The target is large ribosomal subunit protein uL24 from a Chloroflexota bacterium, or possibly one domain of it. The binder is a nanobody, and its site spans a stretch of strands and the neighboring loops. All structures and outcomes here are computed, and nothing has been tested at the bench.

Target sequence: MSNKMKLNDNVWVIAGKDIGKKGQIISIDLNKNKALVSGVNIIKRHQAPRSQSDPGGIIEKEAFIHCSNLKVICPSCDSPTRVGFRLLNDGKRARYCKIQKCNEVID

Starting nanobody: QVQLVESGGGLVQAGGSLRLSCAASGRILSTSVMGWFRQAPGKEREFVAVVSWSNGYTDYAHSVKGRFTISRDNAKNTVYLQMNSLKPEDTAVYYCAVFNISIREPPQNYWGQGTQVTVSS

Folding the sequences together gives this model.
Amino acid sequence: MSNKMKLNDNVWVIAGKDIGKKGQIISIDLNKNKALVSGVNIIKRHQAPRSQSDPGGIIEKEAFIHCSNLKVICPSCDSPTRVGFRLLNDGKRARYCKIQKCNEVID
Amino acid sequence: QVQLVESGGGLVQAGGSLRLSCAASGRILSTSVMGWFRQAPGKEREFVAVVSWSNGYTDYAHSVKGRFTISRDNAKNTVYLQMNSLKPEDTAVYYCAVFNISIREPPQNYWGQGTQVTVSS
């Protein structure tokens, strides 16, 4: 339960070949602590032909990037942040921005 | 377009301190972060510290937390990195950088030329 990132989070890349890029999480692999981030870690993949209208070839698509290379951008304060958890009154966990003067729920 | 000029690097003994400065020419957008990355020989460039330009909030790499302090002076378009308790492992070229992290704006990423920091044992 330590993965703090969720689908649709905006993230900023702090390491690796895509350092400095930003994007939105489009898929998460919780077991491997990796994510697909729109526009980040683009690779070329050979795709086999599927039909005459889809002849295949070399396509570009996102590949997984380790979540340790990413920081969440808080939607409330627009800062790169660490995500915390707190219990709401109904017992559900909510993510919050650990920046002290923000401290807002990240939904 | 932003140009970044680092200064303050040099040679220092382990346990010592240095203060880096980075002055920006041009406008830094409020949705930007400005900060420092470093690259040791044979290693990839790594995150060190960053400050959010609009609100001054900071974040640090785990390896430097408690020893390094980033600060900003918006009026001078400048960030500073106070590096205390320096270790030989901190030896690297330190790069200043600005990134626009707003998803609603085009990416505007700028890097400085770097300043060498060497920590002798």
């Amino acid at each position: 339960m330590s993965n703090k990132m969720k689908l649709n989070d905006n993230v900023w890349v702090i390491a690796g070949k895509d350092i400095g890029k930003k994007g939105q999480i489009i898929s998460i692999d919780l077991n491997k602590n990796k994510a697909l981030v729109s526009g980040v870690n683009i690779i070329k993949r050979h795709q086999a032909p599927r039909s005459q209208s889809d002849p295949g070839g070399i396509i570009e698509k996102e590949a997984f990037i380790h979540c340790s290379n990413l920081k969440v951008i808080c939607p409330s304060c627009d800062s790169p942040t660490r995500v915390g958890f707190r219990l709401l009154n109904d017992g559900k966990r909510a993510r919050y921005c650990k920046i002290q003067k923000c401290n807002e729920v990240i939904d | 377009q932003v140009q970044l000029v680092e200064s303050g690097g040099g040679l220092v003994q382990a346990g010592g301190s240095l203060r880096l400065s980075c002055a920006a020419s041009g406008r830094i957008l409020s949705t930007s972060v400005m900060g420092w990355f470093r690259q040791a020989p044979g290693k990839e460039r790594e995150f060190v510290a960053v400050v959010s330009w609009s609100n001054g909030y900071t974040d640090y790499a785990h390896s430097v937390k408690g020893r390094f302090t980033i600060s900003r002076d918006n009026a001078k378009n400048t960030v500073y990195l106070q590096m205390n308790s320096l270790k030989p492992e901190d030896t690297a070229v330190y790069y200043c950088a600005v990134f626009n992290i707003s998803i609603r704006e085009p990416p505007q990423n700028y890097w400085g030329q770097g300043t060498q920091v060497t920590v002798s044992s």

Numbering runs sequentially along each chain, with no antibody scheme. Each mutant is built on and compared with the working design, the best nanobody so far.

Q: In CDR1, Val33 rests against the target's Trp12 and Pro80. What does changing valine 33 to proline do?

A: It is predicted to be harmful. Proline keeps Pro80 but loses Trp12, and binder Asn55 gives up its hydrogen bond to target Ser79. Binder Tyr57 picks up target Pro80 and Thr81, apparently too little compensation.

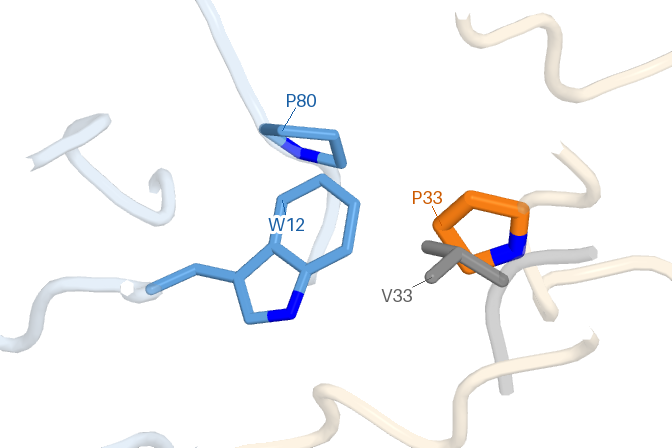
Valine 33 to proline near Trp12 and Pro80, with the old side chain gray, the new one orange and target residues blue. Dashes in these pictures mark polar contacts in a single prediction; only those that persist from model to model count as bonds in the text.

Q: Phe99 in CDR3 lies against target Trp12 and Gly20. How does phenylalanine 99 to isoleucine fare?

A: Predicted affinity is about the same, and the working design stands. Isoleucine touches both residues, suggesting that an aromatic ring is unnecessary here.

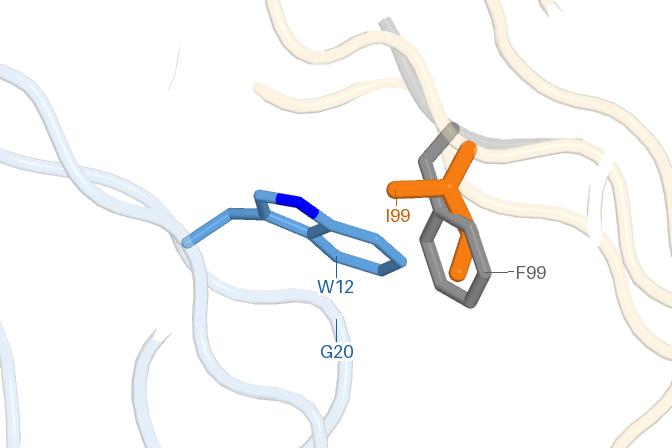
Phenylalanine 99 to isoleucine beside target Trp12 and Gly20.

Q: In CDR2, Val50 touches target Trp12 and Asp59 forms a salt bridge with target Lys71. What follows from valine 50 to isoleucine with aspartate 59 to alanine?

A: The pair is expected to hurt. Ile50 still meets Trp12, but Ala59 only grazes Lys71, and framework Phe37 and Phe47 lose target Ile14 and Lys71, respectively. Removing the salt bridge without replacement packing may matter, though neither substitution is tested alone.

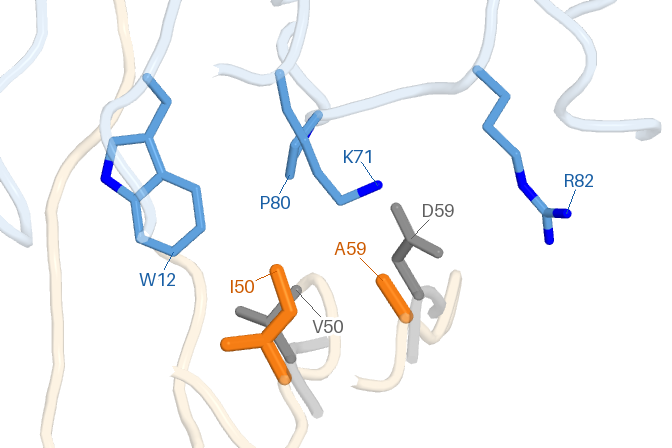
Valine 50 to isoleucine and aspartate 59 to alanine, with target Trp12, Lys71, Pro80 and Arg82.

Q: Ile101 in CDR3 nestles among target Trp12, Ile73, Ser79 and Pro80. What about isoleucine 101 to glutamate?

A: This is computed to be highly unfavorable, and the mutant cannot be placed reliably. Burying a charge in this mostly nonpolar patch is probably too costly.

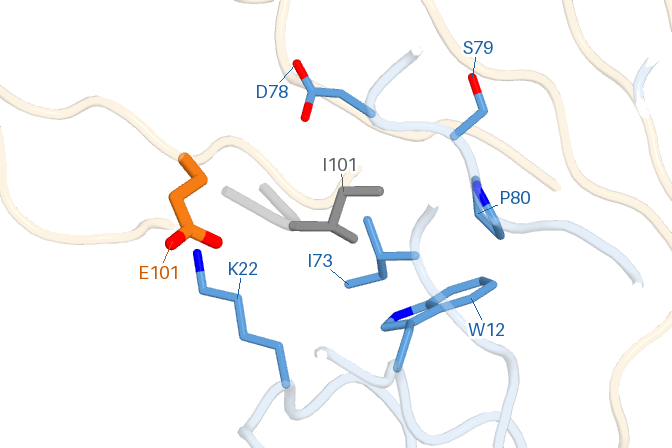
Isoleucine 101 to glutamate, overlaid on the earlier pose near target Trp12, Ile73 and Pro80.

Q: Ser52 in CDR2 hydrogen-bonds to target Ser79, and Asp59 pairs with target Lys71. What happens with serine 52 to alanine and aspartate 59 to leucine?

A: The combination is predicted to be harmless but no gain, so it is not kept. Ala52 hardly reaches Ser79, while Leu59 settles against target Pro80 and Arg82. That packing may offset the lost polar contacts.

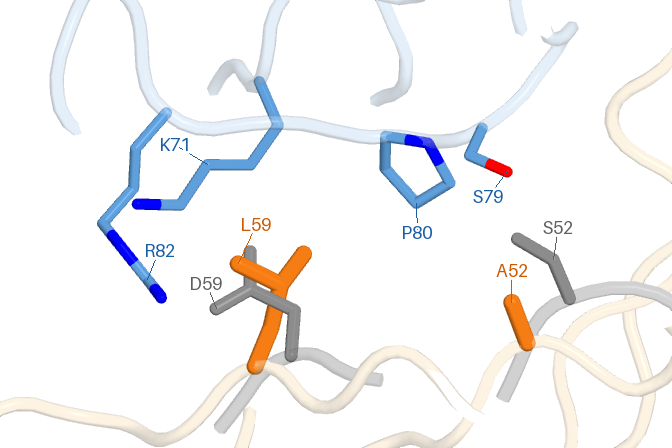
Serine 52 to alanine and aspartate 59 to leucine, with target Lys71, Ser79, Pro80 and Arg82.

Q: Returning to Val33 and its target neighbors Trp12 and Pro80, what does valine 33 to glutamate do?

A: Predicted affinity is lower, despite a new salt bridge between binder Arg104 and target Asp78. Like proline, glutamate keeps Pro80 and loses Trp12, which suggests that valine's contact with the tryptophan matters.

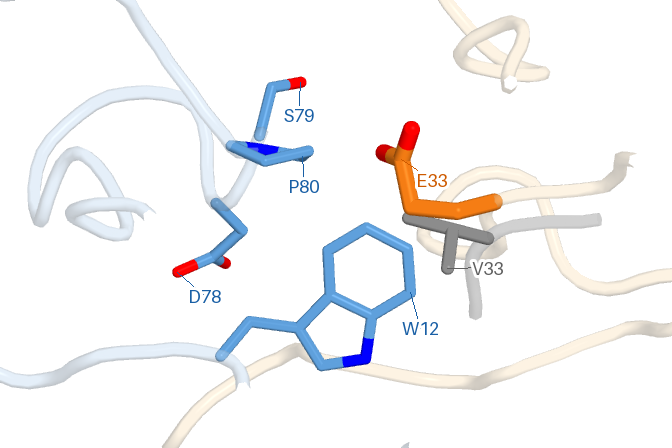
Valine 33 to glutamate near target Trp12, Asp78, Ser79 and Pro80.

Q: Tyr57 in CDR2 covers target Cys77, Ile99 and Lys101, and Asn109 in CDR3 hydrogen-bonds to the backbone of target Gly20. How do tyrosine 57 to lysine and asparagine 109 to tyrosine fare together?

A: They are expected to hurt badly, and no dependable pose emerges. Lysine could be repelled by target Lys101, or tyrosine could crowd Gly20, but the effects cannot be separated.

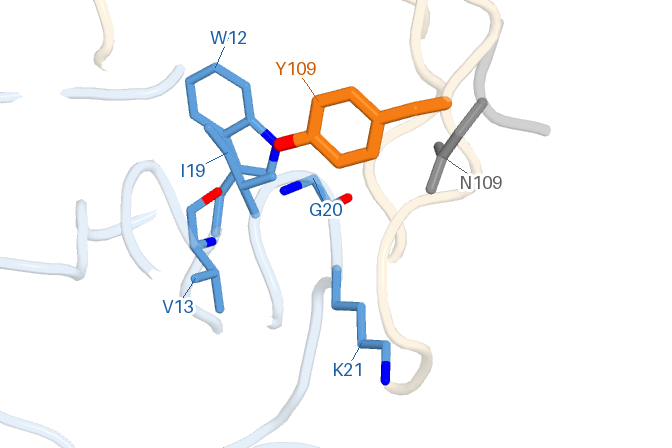
Asparagine 109 to tyrosine, overlaid on the earlier pose near target Ile19, Gly20 and Lys21.

Q: In CDR3, Phe99 meets target Trp12 and Gly20, and Ile103 meets target Asn10. What comes of phenylalanine 99 to methionine with isoleucine 103 to leucine?

A: The pair is predicted to be helpful, and this mutant becomes the working design. Met99 preserves the old contacts, while Leu103 adds target Lys22 and Gly23. Branching farther from the backbone may let leucine cover more surface, though methionine could also contribute.

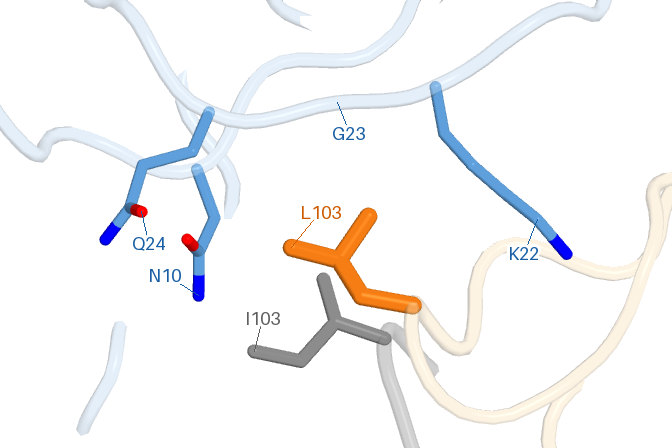
Isoleucine 103 to leucine beside target Asn10, Lys22, Gly23 and Gln24.

Q: Ser52 bonds to target Ser79, and Ile101 now touches target Trp12, Ile73 and Pro80. What about serine 52 to threonine with isoleucine 101 to glycine?

A: Predicted affinity is far lower, with no trustworthy pose. Glycine would leave the nonpolar patch unfilled, a likely cause given the glutamate result, although threonine's share is unknown.

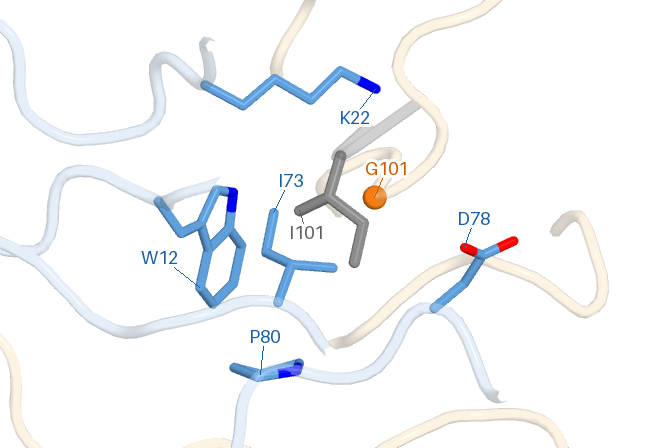
Isoleucine 101 to glycine near target Trp12, Ile73 and Pro80.

Q: Val50 contacts target Trp12, and the backbone of Ser102 in CDR3 bonds to target Lys22. What do valine 50 to tyrosine and serine 102 to glutamine do?

A: They are computed to be roughly neutral and are set aside. Gln102 keeps the backbone bond. Tyr50 adds target Lys71 and Pro80, bonding to the latter's backbone, but binder Phe47 loses Trp12 and binder Asn55 loses target Ser79. Gains and losses may cancel.

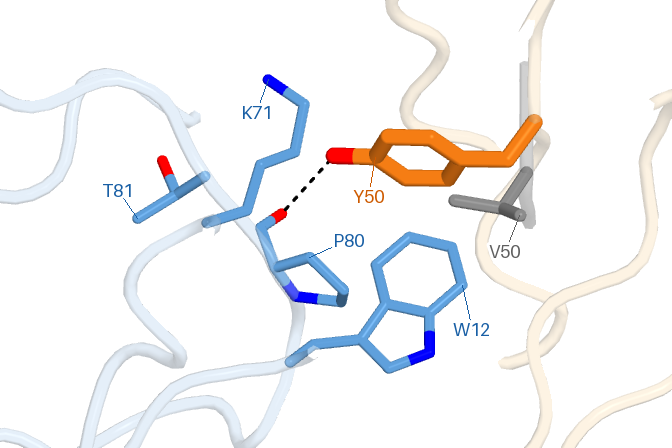
Valine 50 to tyrosine among target Trp12, Lys71, Pro80 and Thr81.

Q: Ser52 still hydrogen-bonds to target Ser79. What does serine 52 to asparagine do alone?

A: It is expected to help, and it joins Met99 and Leu103 in the working design. The longer amide keeps Ser79 and also bonds to the backbone of target Asp78. Binder Val50 gains target Pro80, and binder Asp59 gains target Thr81 and the Arg82 backbone, so CDR2 seems to seat more closely.

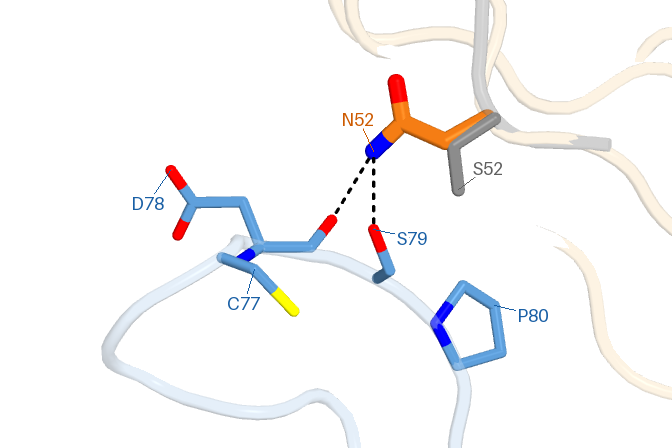
Serine 52 to asparagine beside target Cys77, Asp78, Ser79 and Pro80.

Q: Asn55 in CDR2 bonds to target Ser79 and the Cys77 backbone, while Leu103 touches target Asn10, Lys22 and Gly23. What follows from asparagine 55 to glycine with leucine 103 to histidine?

A: The pair is predicted to be very harmful, leaving the pose uncertain. Glycine removes a hydrogen-bonding side chain and histidine puts a polar ring in leucine's place, so either could be responsible.

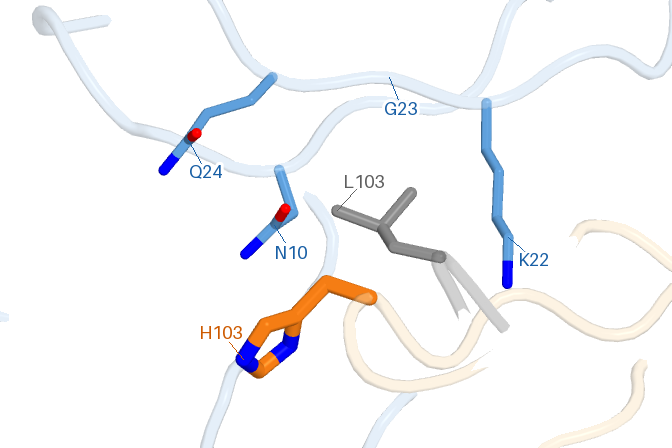
Leucine 103 to histidine near target Asn10, Lys22, Gly23 and Gln24.

Q: What does asparagine 55 to glycine do alone, at the residue that bonds to target Cys77 and Ser79?

A: Predicted affinity is again much lower, so histidine is not needed to explain the previous drop. Gly55 makes no lasting contact and the nanobody shifts, with its Phe47, Val50 and Asn52 losing target Trp12, Pro80 and Asp78, respectively. Asn55 probably anchors CDR2.

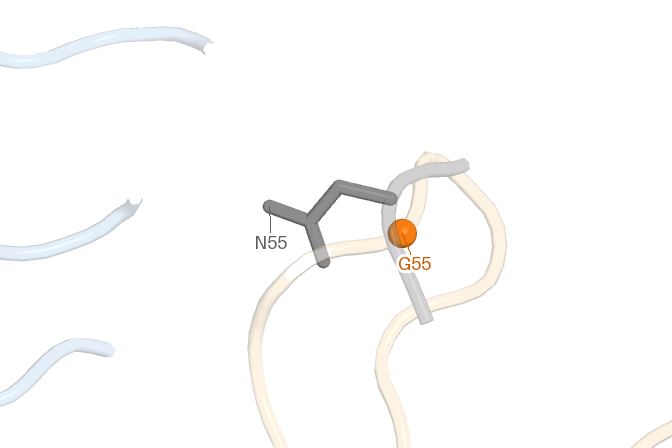
Asparagine 55 to glycine, with the earlier binder overlaid on the new pose and no target residue near enough to draw.

Q: The backbone of Asn100 in CDR3 bonds to target Lys22, and Leu103 spans target Asn10, Lys22 and Gly23. How do asparagine 100 to proline and leucine 103 to valine fare?

A: They are computed to be unfavorable. Pro100 retains the bond, but Val103 reaches only Asn10, and several CDR2 contacts lapse. Valine may be too short, or proline may constrain the loop.

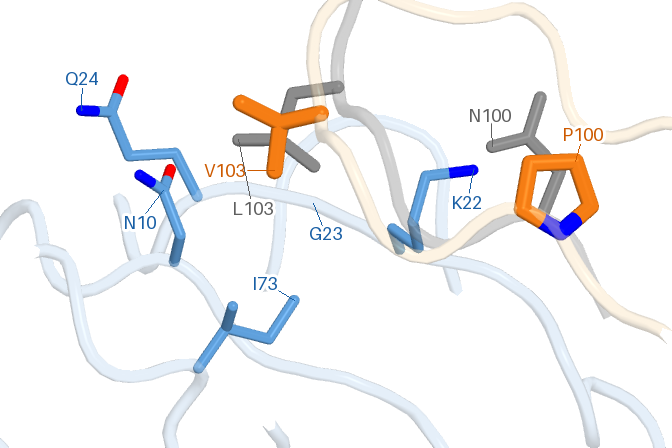
Asparagine 100 to proline and leucine 103 to valine, with target Asn10, Lys22, Gly23 and Ile73.

Q: Tyr57 lies on target Cys77, Ile99 and Lys101, and Asn109 now rests on target Gly20. What about tyrosine 57 to isoleucine with asparagine 109 to leucine?

A: Together they are expected to hurt greatly. Ile57 trades Lys101 for target Ser79, Leu109 only brushes target Ile19 and Gly20, and binder Asn55 loses its Ser79 bond. Poorer fit at either position could explain it.

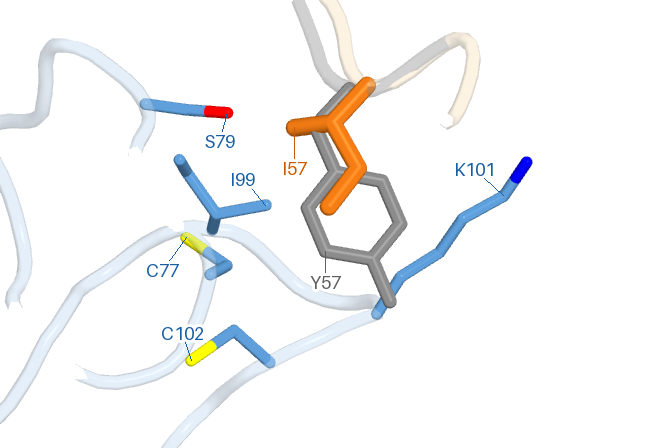
Tyrosine 57 to isoleucine near target Cys77, Ser79, Ile99 and Lys101.

Q: With the same starting contacts, what do tyrosine 57 to tryptophan and asparagine 109 to threonine do?

A: This mutant is computed to be strongly unfavorable. Trp57 holds only target Ile99, Thr109 scarcely meets Gly20, and binder Asn52 and Asn55 lose their bonds to the target backbone. The larger ring may displace CDR2, though threonine's part is unresolved.

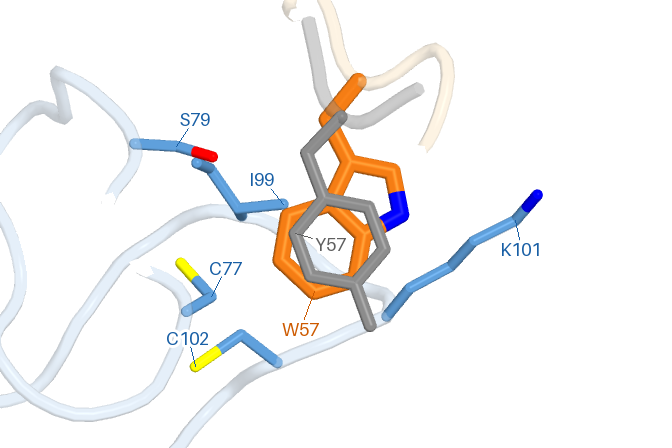
Tyrosine 57 to tryptophan near target Cys77, Ser79, Ile99 and Lys101.

Q: Asp59 now forms salt bridges with target Lys71 and Arg82, touches Thr81 and bonds to the Arg82 backbone, while Asn109 rests on target Gly20. What comes of aspartate 59 to tyrosine with asparagine 109 to serine?

A: Predicted affinity is lower. Tyr59 bonds to Lys71 and lies along target Pro80 through Arg82, but both salt bridges vanish, and Ser109 hardly reaches Gly20. Either loss may outweigh the added packing.

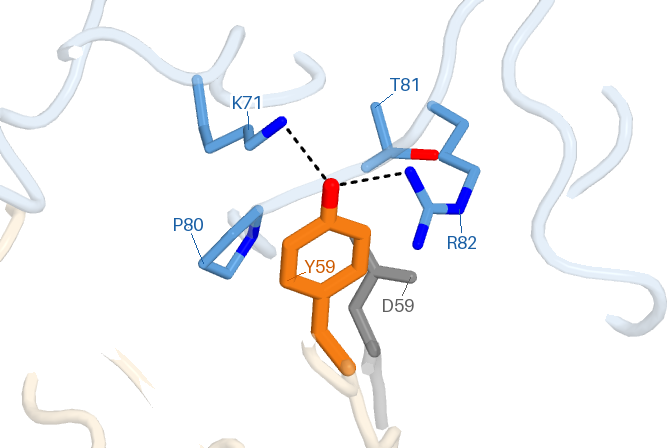
Aspartate 59 to tyrosine among target Lys71, Pro80, Thr81 and Arg82.

The best design overall carries serine 52 to asparagine, phenylalanine 99 to methionine and isoleucine 103 to leucine. Its predicted affinity is far higher than the starting nanobody's, with moderate confidence in the modelled interface.

Final nanobody: QVQLVESGGGLVQAGGSLRLSCAASGRILSTSVMGWFRQAPGKEREFVAVVNWSNGYTDYAHSVKGRFTISRDNAKNTVYLQMNSLKPEDTAVYYCAVMNISLREPPQNYWGQGTQVTVSS

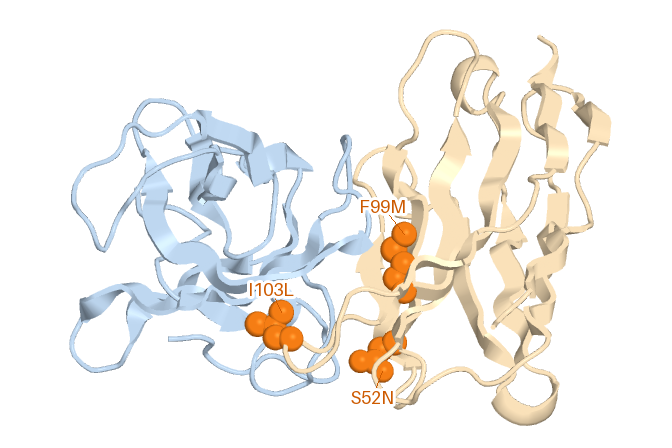
The final complex, with the target pale blue, the binder pale orange and the substituted side chains as orange spheres.

The predictions favor nonpolar cover around target Trp12, supplied by binder Val33, Val50, Ile101, a hydrophobic residue at 99, and framework Phe37 and Phe47. Along the target's Lys22 strand, they favor CDR3 backbone hydrogen bonds and Leu103, adopted together with Met99. Against the target loop from Cys77 to Ser79, they favor the amides of binder Asn52 and Asn55. Binder Asp59 suits target Lys71 and Arg82, although leucine is tolerated in one earlier pairing. Binder Tyr57 and Asn109 are best retained, though neither is varied alone.

The predictions argue against proline or glutamate at binder position 33, glycine at 55, and glutamate or probably glycine at 101. They also give no reason to accept new contacts that come at the expense of the Trp12 packing or the CDR2 hydrogen bonds.